The target is ribosome-binding factor A from the Patescibacteria group: MKGDRLIKLNKELQKAFGAFVERESNKESLITVTRCDISPDLKNVIVFISVFPEDKEDSVIKFLERRKWDAREYIKSRITTRVIPFVDFQIDYGDKNRRHIDSLLKKENL

The starting antibody Fv has heavy (HC) and light (LC) chains, each numbered sequentially, while residues without a chain label belong to the target: VH: EVQLVESGGGLVKPGGSLKLSCTASGFTFSISQMSWVRQTPEKRLEWVAFINDNGRKKYYPDTVKGRFTISRDNAENTLYLQMSSLKSEDTAIYYCARPGKPSERYWGLGTTLTVSS VL: DIQMTQSPSSLSASLGGRVTITCKASQDVRDYLAWYQHKPGKGPRLLIHYASKLAPGIPSRFSGSGSGRDYSFSISNLEPEDVATYYCLQTYDDESFGAGTKLELK

Co-folded model of the target and the binder:
């Protein structure tokens, strides 16, 4: 019921943010939105991305950190909700990261 | 009304250290990315530090990397710039700013750092 | 490192006239380009962001255009308060400013 609505909203957000990051995929790196995780209060969304080649992950995150406002403005016209979430971009580490649970190293890659 | 107020500038000898502060009001500081930008005596503007909203990502140009550290206290709506190993070319007016945010039309008046023997 | 080449370095123009300032980036900045006004004794003021969008409260006589590496900024119907130094800023990769353009009235 509520879970089904959150799943639909996450897919809607994935499509919208996918279009946003596709504008930036080209010459040196391919950026893909793999999933979104919206908070239950709808105020915040984590946008998980993959980056190819993998050694461009840090530069892509660096770029996106300045674009959180632009990303939020971009999706305003592309989603159906009245509440527009604030955005956080993170690398999707998949099964590797789920096994290791070492998010502190990723938080500190500054 | 958005307001950014820089403070902590002064006269420092080469090799010295100084910490700048910027207090923010009129917007939600804790969700905003912030930068420090300086104006040299030659009237050029130079970016010197960036920090993301939660403080976990920090970026610097090579000219200050390793000497300057940006930080923030979201509970106090305050941005900091810790500067060390200061050189004469660091002499400038230092501004805090929100990069790329259209609702913030003005930076503050800045705070002046002079590095001189 | 993206270098911004701003032209001209100074301008002199008549009240009511029109001026244009350009910035050329060393690489594509994908419209992540802003224009600032800076007057002595005041902080910088945002006029244009994302290449062509007016900041809130900025009169429509200010405009921006361009894409890729080549960007322009214009002021129509010049007024005395437009005497200032103008800077472009790219935020596509780190942050880089143009060298500035000082505008004076004849």
């Amino acid at each position: 019921m509520k879970g089904d609505r959150l799943i639909k909203l996450n897919k809607e957000l994935q499509k919208a943010f996918g279009a946003f990051v596709e504008r930036e995929s080209n010459k040196e790196s391919l950026i893909t939105v793999t999933r979104c995780d919206i908070s239950p209060d709808l105020k915040n969304v984590i946008v998980f991305i993959s980056v190819f080649p993998e050694d461009k992950e840090d530069s892509v995150i660096k770029f996106l950190e300045r674009r959180k406002w632009d990303a939020r403005e971009y999706i305003k016209s592309r989603i159906t909700t009245r509440v527009i979430p604030f955005v956080d971009f993170q690398i999707d580490y998949g099964d590797k990261n789920r096994r290791h649970i070492d998010s502190l190293l990723k938080k500190e890659n500054l | 009304e958005v307001q950014l107020v820089e403070s902590g500038g002064g006269l420092v000898k080469p090799g010295g250290s100084l910490k700048l502060s910027c207090t923010a009001s009129g917007f939600t500081f804790s969700i905003s990315q912030m930068s420090w930008v300086r104006q040299t005596p030659e009237k050029r503007l130079e970016w010197v530090a960036f920090i993301n909203d939660n403080g976990r990502k920090k970026y610097y140009p090579d000219t200050v990397k390793g000497r300057f550290t940006i930080s923030r206290d979201n509970a106090e709506n305050t941005l900091y710039l810790q500067m060390s190993s200061l050189k004469s070319e660091d002499t400038a007016i230092y501004y805090c700013a929100r990069p790329g945010k259209p609702s913030e039309r003005y930076w503050g008046l800045g705070t002046t750092l002079t590095v001189s023997s | 490192d993206i270098q911004m080449t701003q032209s001209p370095s100074s301008l002199s123009a008549s009240l009511g006239g029109r001026v244009t300032i350009t910035c050329k980036a060393s690489q594509d900045v994908r419209d992540y380009l802003a224009w600032y006004q800076h007057k002595p004794g005041k902080g910088p003021r945002l006029l244009i962001h994302y290449a062509s969008k007016l900041a809130p409260g900025i009169p429509s006589r200010f405009s921006g255009s361009g894409s890729g590496r080549d960007y322009s900024f214009s002021i129509s119907n010049l007024e005395p308060e437009d005497v200032a130094t103008y800077y472009c800023l790219q935020t596509y990769d780190d942050e880089s400013f143009g060298a500035g353009t000082k505008l004076e009235l004849k």

All structures and binding effects described here are computed predictions rather than measurements.

Variant HC Q33F/HC K57L/LC T91R replaces a glutamine bonded to the E65 backbone, a lysine resting on E65 and a threonine whose backbone bonds to R67. The predicted effect is strongly unfavorable for binding. No reliable pose emerges, so contacts cannot explain the result.

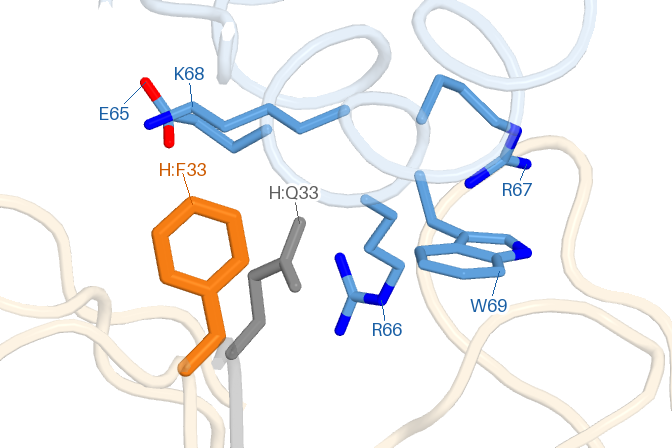
HC Q33F overlaid on the earlier pose near E65 and R66, with the old side chain gray, the new one orange and target residues blue. Here and below, any dashes link polar atoms that lie close in one sampled model; only those that persist from model to model count as bonds in the text.

LC D93R reverses the charge of an aspartate paired with K62. It renders the binder less potent in predicted binding. In a shifted pose, the arginine bonds to S29 and the E24 backbone and touches S59, while HC N52 loses E65 and HC I31 loses F86. The K62 salt bridge probably helps orient the binder.

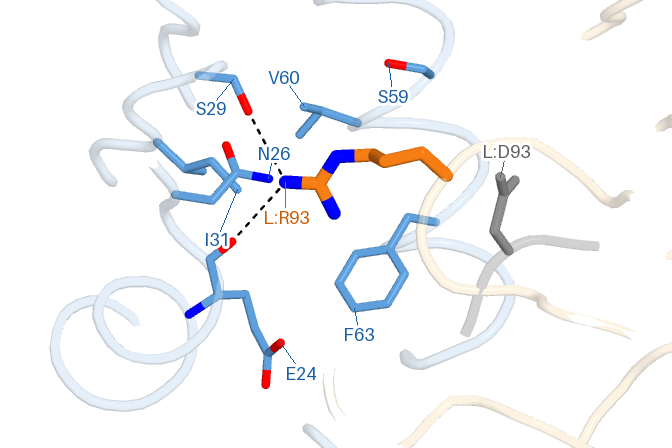
LC D93R with E24, S29 and S59.

HC Q33P/HC G100Y/LC D31N alters the glutamine bonded to the E65 backbone, a glycine grazing W69 and an aspartate without a lasting contact. With these edits in place, the binder is predicted to outbind the running best, and all three are carried forward. The proline gives up the hydrogen bond, but HC Y100 lies against W69, and LC D94 gains packing against K62. LC N31 remains unengaged. Added aromatic surface may explain the gain, although no edit is isolated.

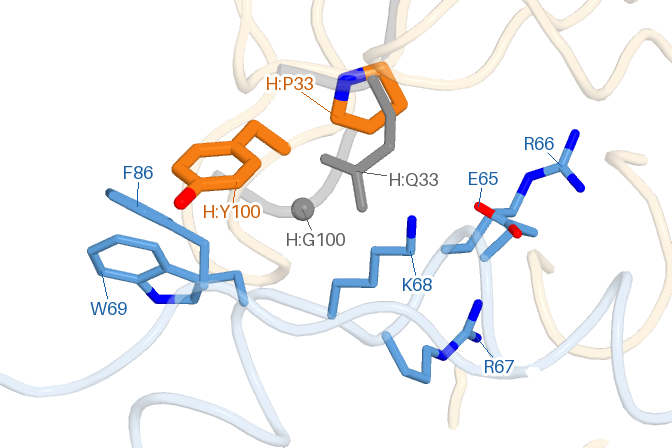
HC Q33P/HC G100Y with E65, R66 and W69.

HC K101N shortens a side chain lying against W69. Calculations indicate that it favors complex formation, and it is kept. The asparagine still packs against W69 and adds a hydrogen bond to it, while LC H49 reaches W69 and LC Y32 bonds to R23. A compact neutral amide plausibly suits this tryptophan, which follows three basic residues, better than another positive charge.

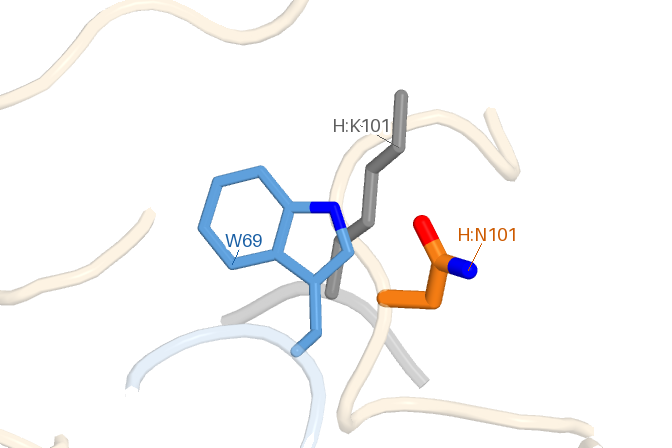
HC K101N beside W69.

HC D53H/HC K57L/LC Y32N changes an aspartate paired with K68, a lysine now only brushing I61 and E65, and a tyrosine contacting R23, E24, F63 and R67. It yields a much looser binder in the model. The histidine hydrogen-bonds to K68, the leucine rests on E65, and the asparagine bonds to E24 and R67 but misses F63. Losing the salt bridge and the aromatic packing may both contribute.

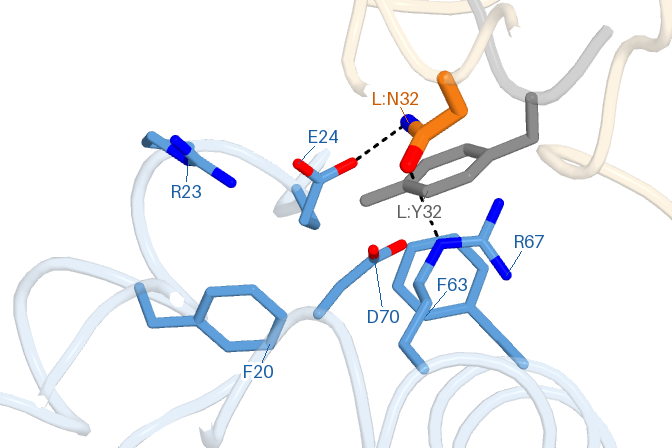
LC Y32N with E24, F63 and R67.

HC D53R changes only the aspartate, which pairs with K68 but lies near the like-charged E65. The computed effect is unfavorable for binding. The arginine bonds to N44 and pairs with D88, while LC Y32 loses R23 and LC H49 loses W69. The K68 pairing seems worth more than these new contacts, despite the nearby acid.

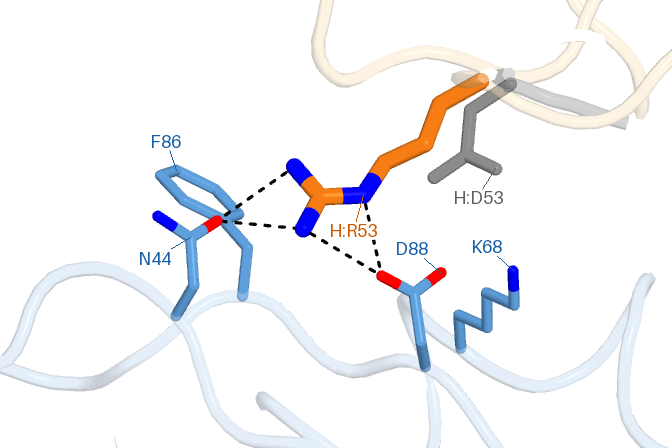
HC D53R with N44, K68 and D88.

HC Y59E/LC Y32T/LC Y50I replaces three tyrosines: the first rests on K62, the second spans R23, E24, F63 and R67, and the third grazes R23. The edits leave the binder far less potent in predicted binding. The pose moves, and HC E59 keeps K62 and pairs with R66, but LC T32 retains only F63 and LC I50 has no stable partner. The new salt bridge apparently cannot offset the lost tyrosine contacts.

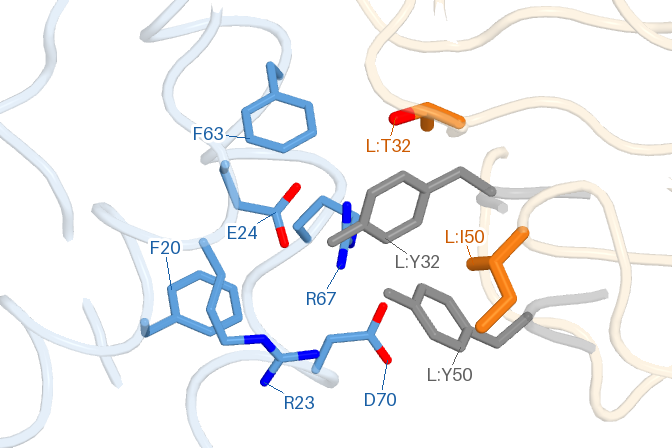
LC Y32T/LC Y50I with R23, E24, F63 and R67.

HC F50N/HC P102D/LC Y50L alters a phenylalanine against E65 and R66, a proline against W69 and the tyrosine grazing R23. This variant is expected to underperform the running best by a wide margin. Its placement on the target is uncertain, leaving the cause unresolved.

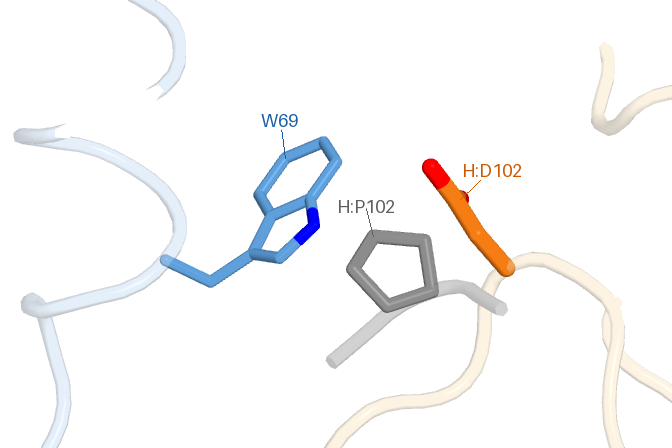
HC P102D overlaid on the earlier pose beside W69.

HC D53L/HC Y59T/LC Y92M replaces the acid paired with K68, the tyrosine on K62 and a tyrosine that bonds to N26 and leans on F63. Calculations indicate that it strongly disfavors complex formation. Removing several anchors at once may be responsible, but there is no dependable pose to confirm this.

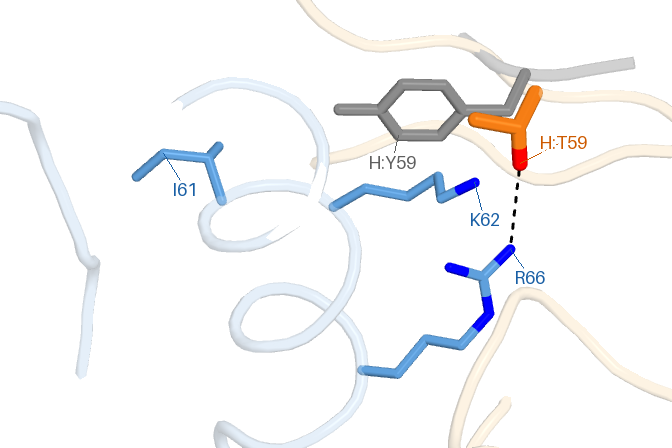
HC Y59T with I61, K62 and R66.

HC Y100P removes a ring that, in the running best, lies against R66. It yields a looser predicted binder. The proline makes no lasting contact, and again LC Y32 loses R23 and LC H49 loses W69. A large side chain is probably needed to reach the target from here.

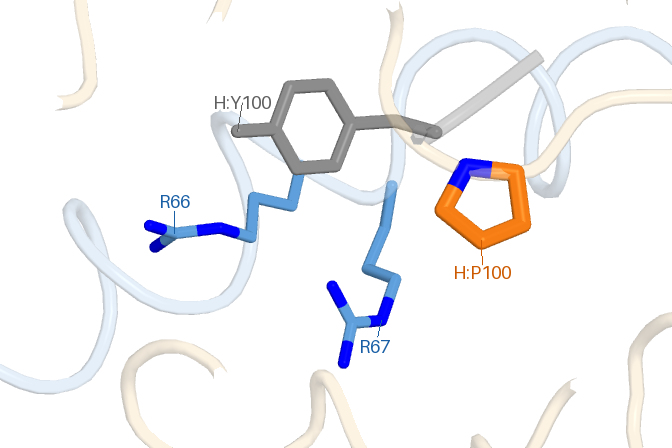
HC Y100P with R66 and R67.

LC R30G/LC Y32L/LC T91S changes an arginine bonded to the R23 backbone, the tyrosine spanning R23, E24, F63 and R67, and a threonine bonded to R67. The modelled effect is highly unfavorable for binding. The glycine and serine only skim the target, and the leucine keeps just F63. Loss of this hydrogen-bond network is the likely cost.

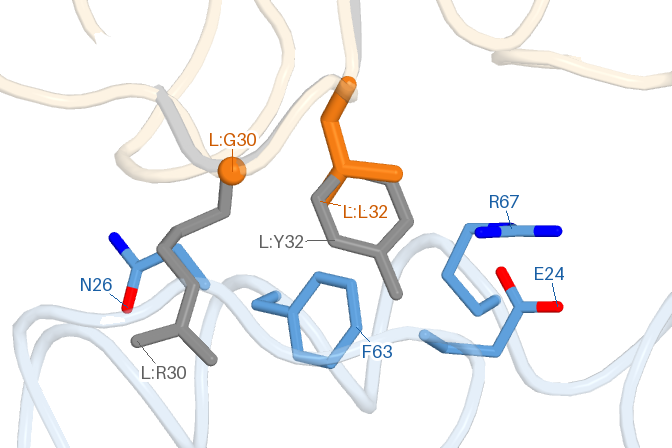
LC R30G/LC Y32L near E24, F63 and R67, with the old binder overlaid on the new pose.

HC K57L/HC Y100V/LC R30N replaces the lysine brushing I61 and E65, the tyrosine on R66 and the arginine bonded to the R23 backbone. It renders the binder much less potent in computed binding. The leucine meets E65 and the asparagine bonds to E24, but the valine holds no steady contact. This fits a need for reach at HC position 100, though the other edits may share the cost.

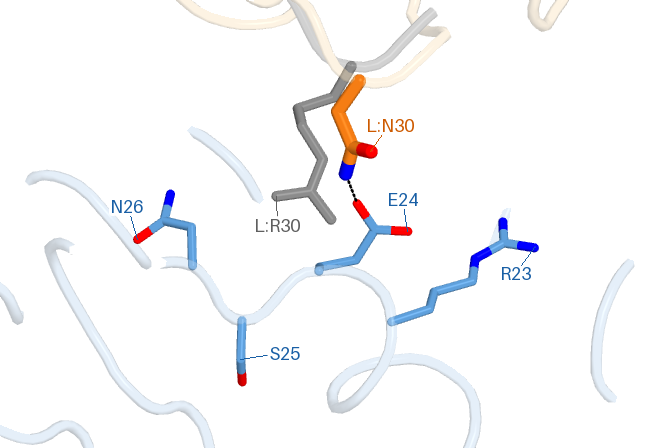
LC R30N with R23 and E24.

LC Y32P alters only the tyrosine that bonds to R23 and E24 and packs against E24, F63 and R67. With it in place, predicted binding falls far below the running best. The proline touches only F63, while LC R30 loses R23 and HC N101 loses its W69 packing. The tyrosine's ring and hydroxyl probably let it engage two target helices together.

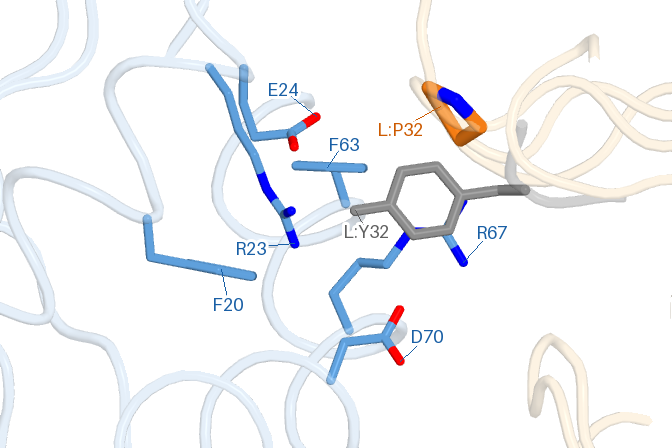
LC Y32P with R23, E24, F63 and R67.

HC Y100D/LC R30K/LC E95W changes the tyrosine on R66, the arginine bonded to the R23 backbone and a glutamate salt-bridged to R66. In the calculations, it greatly disfavors complex formation. The aspartate only grazes W69, the lysine bonds to the S25 backbone, and the tryptophan finds no stable partner. LC D94 picks up R66, but LC D93 loses K62. Stripping R66 of two partners plausibly upsets the surrounding charge pairs.

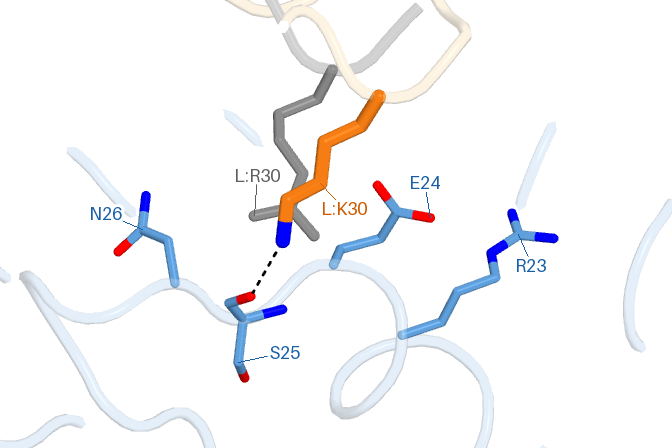
LC R30K with R23 and S25.

LC Y32D puts an acid in place of the tyrosine spanning R23, E24, F63 and R67. The result is a far looser modelled binder. The aspartate touches F63 and pairs with R67, but the pose moves and the bonds to R23 and E24 disappear. Matching one charge appears to be no substitute for the tyrosine's reach.

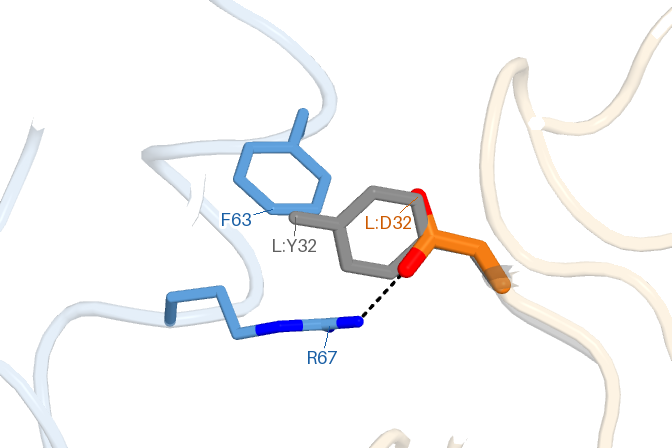
LC Y32D near F63 and R67, with the old binder overlaid on the new pose.

HC I31Y/HC K57R/HC Y59W enlarges an isoleucine on F86, the lysine brushing I61 and E65, and the tyrosine on K62. The predicted effect is favorable for binding, and all three edits are carried forward. HC Y31 keeps F86 and adds packing and a hydrogen bond with N44. HC R57 lies along I61, pairs with E65 and bonds to the F89 backbone. HC W59 covers I61, K62 and E65 and bonds to D58. Extending existing contacts while adding polar bonds probably helps, though the credit cannot be divided.

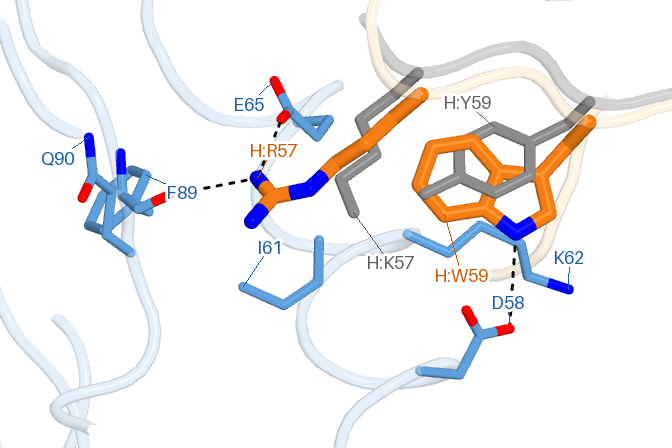
HC K57R/HC Y59W with D58, I61, K62, E65 and F89.

HC R57L/HC Y100P/HC N101P replaces that arginine, the tyrosine on R66 and the asparagine on W69. It makes the binder less potent in predicted binding. The leucine keeps only its packing against E65, HC P100 disengages, and HC P101 still meets W69. The loss likely reflects HC Y100P, already unfavorable alone, and perhaps the arginine's missing polar bonds.

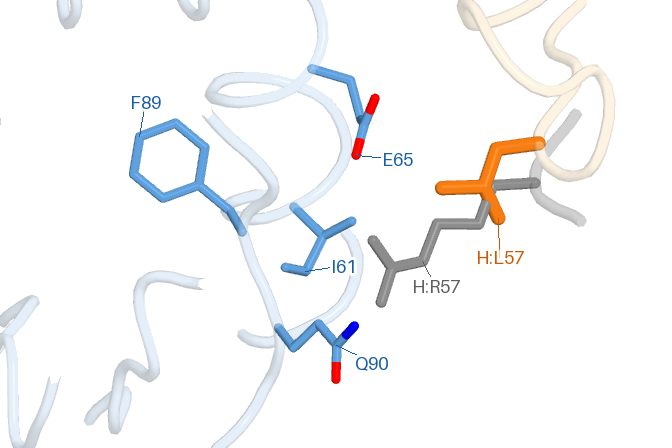
HC R57L with I61, E65 and F89.

HC P33E/LC R30N/LC Y32P changes a proline grazing E65 and K68, the arginine bonded to the R23 backbone, and the tyrosine on E24, F63 and R67. The binder is predicted to underperform the running best severely. In a displaced pose, the glutamate rests on R66, the asparagine bonds to the S25 backbone, and LC P32 keeps only F63. LC Y32P, very costly alone, could account for much of this.

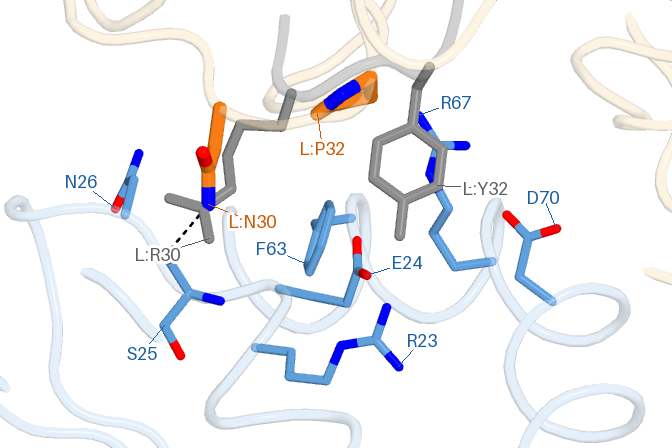
LC R30N/LC Y32P with E24, S25, F63 and R67.

The best design overall carries HC I31Y/HC Q33P/HC K57R/HC Y59W/HC G100Y/HC K101N/LC D31N, has a confidently modelled interface and is predicted to bind far better than the start: VH: EVQLVESGGGLVKPGGSLKLSCTASGFTFSYSPMSWVRQTPEKRLEWVAFINDNGRRKWYPDTVKGRFTISRDNAENTLYLQMSSLKSEDTAIYYCARPYNPSERYWGLGTTLTVSS VL: DIQMTQSPSSLSASLGGRVTITCKASQDVRNYLAWYQHKPGKGPRLLIHYASKLAPGIPSRFSGSGSGRDYSFSISNLEPEDVATYYCLQTYDDESFGAGTKLELK

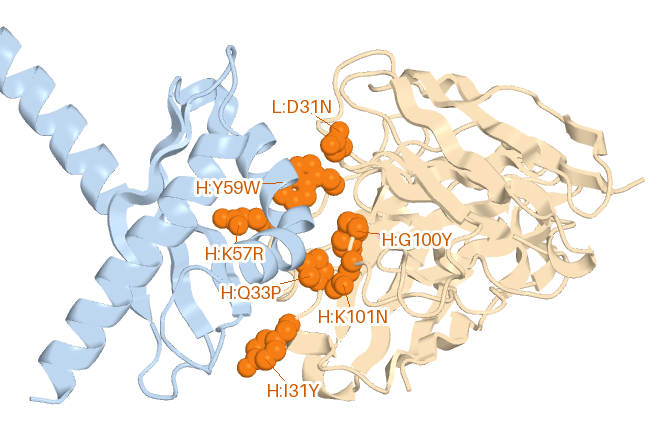
The final complex, with the target pale blue, the binder pale orange and side chains that differ from the start as orange spheres.

Against this target, the predictions favor aromatic packing along the helix from D58 to W69, together with acids facing its basic residues: LC D93 and LC D94 for K62, LC E95 for R66, and HC D53 for K68. Single edits most directly support LC Y32 across E24, F63 and R67, the large HC Y100 on R66, the neutral HC N101 on W69, and the acids HC D53 and LC D93. HC Y31, HC R57 and HC W59, which combine broad packing with hydrogen bonds, are favored as a group. HC F50, HC P102, LC R30, LC T91 and LC Y92 also appear worth keeping, on the evidence of combined edits only. The predictions argue against turning HC D53 or LC D93 into arginine, or trading the tyrosines at LC 32 and HC 100 for smaller residues, even where a replacement offers a new salt bridge.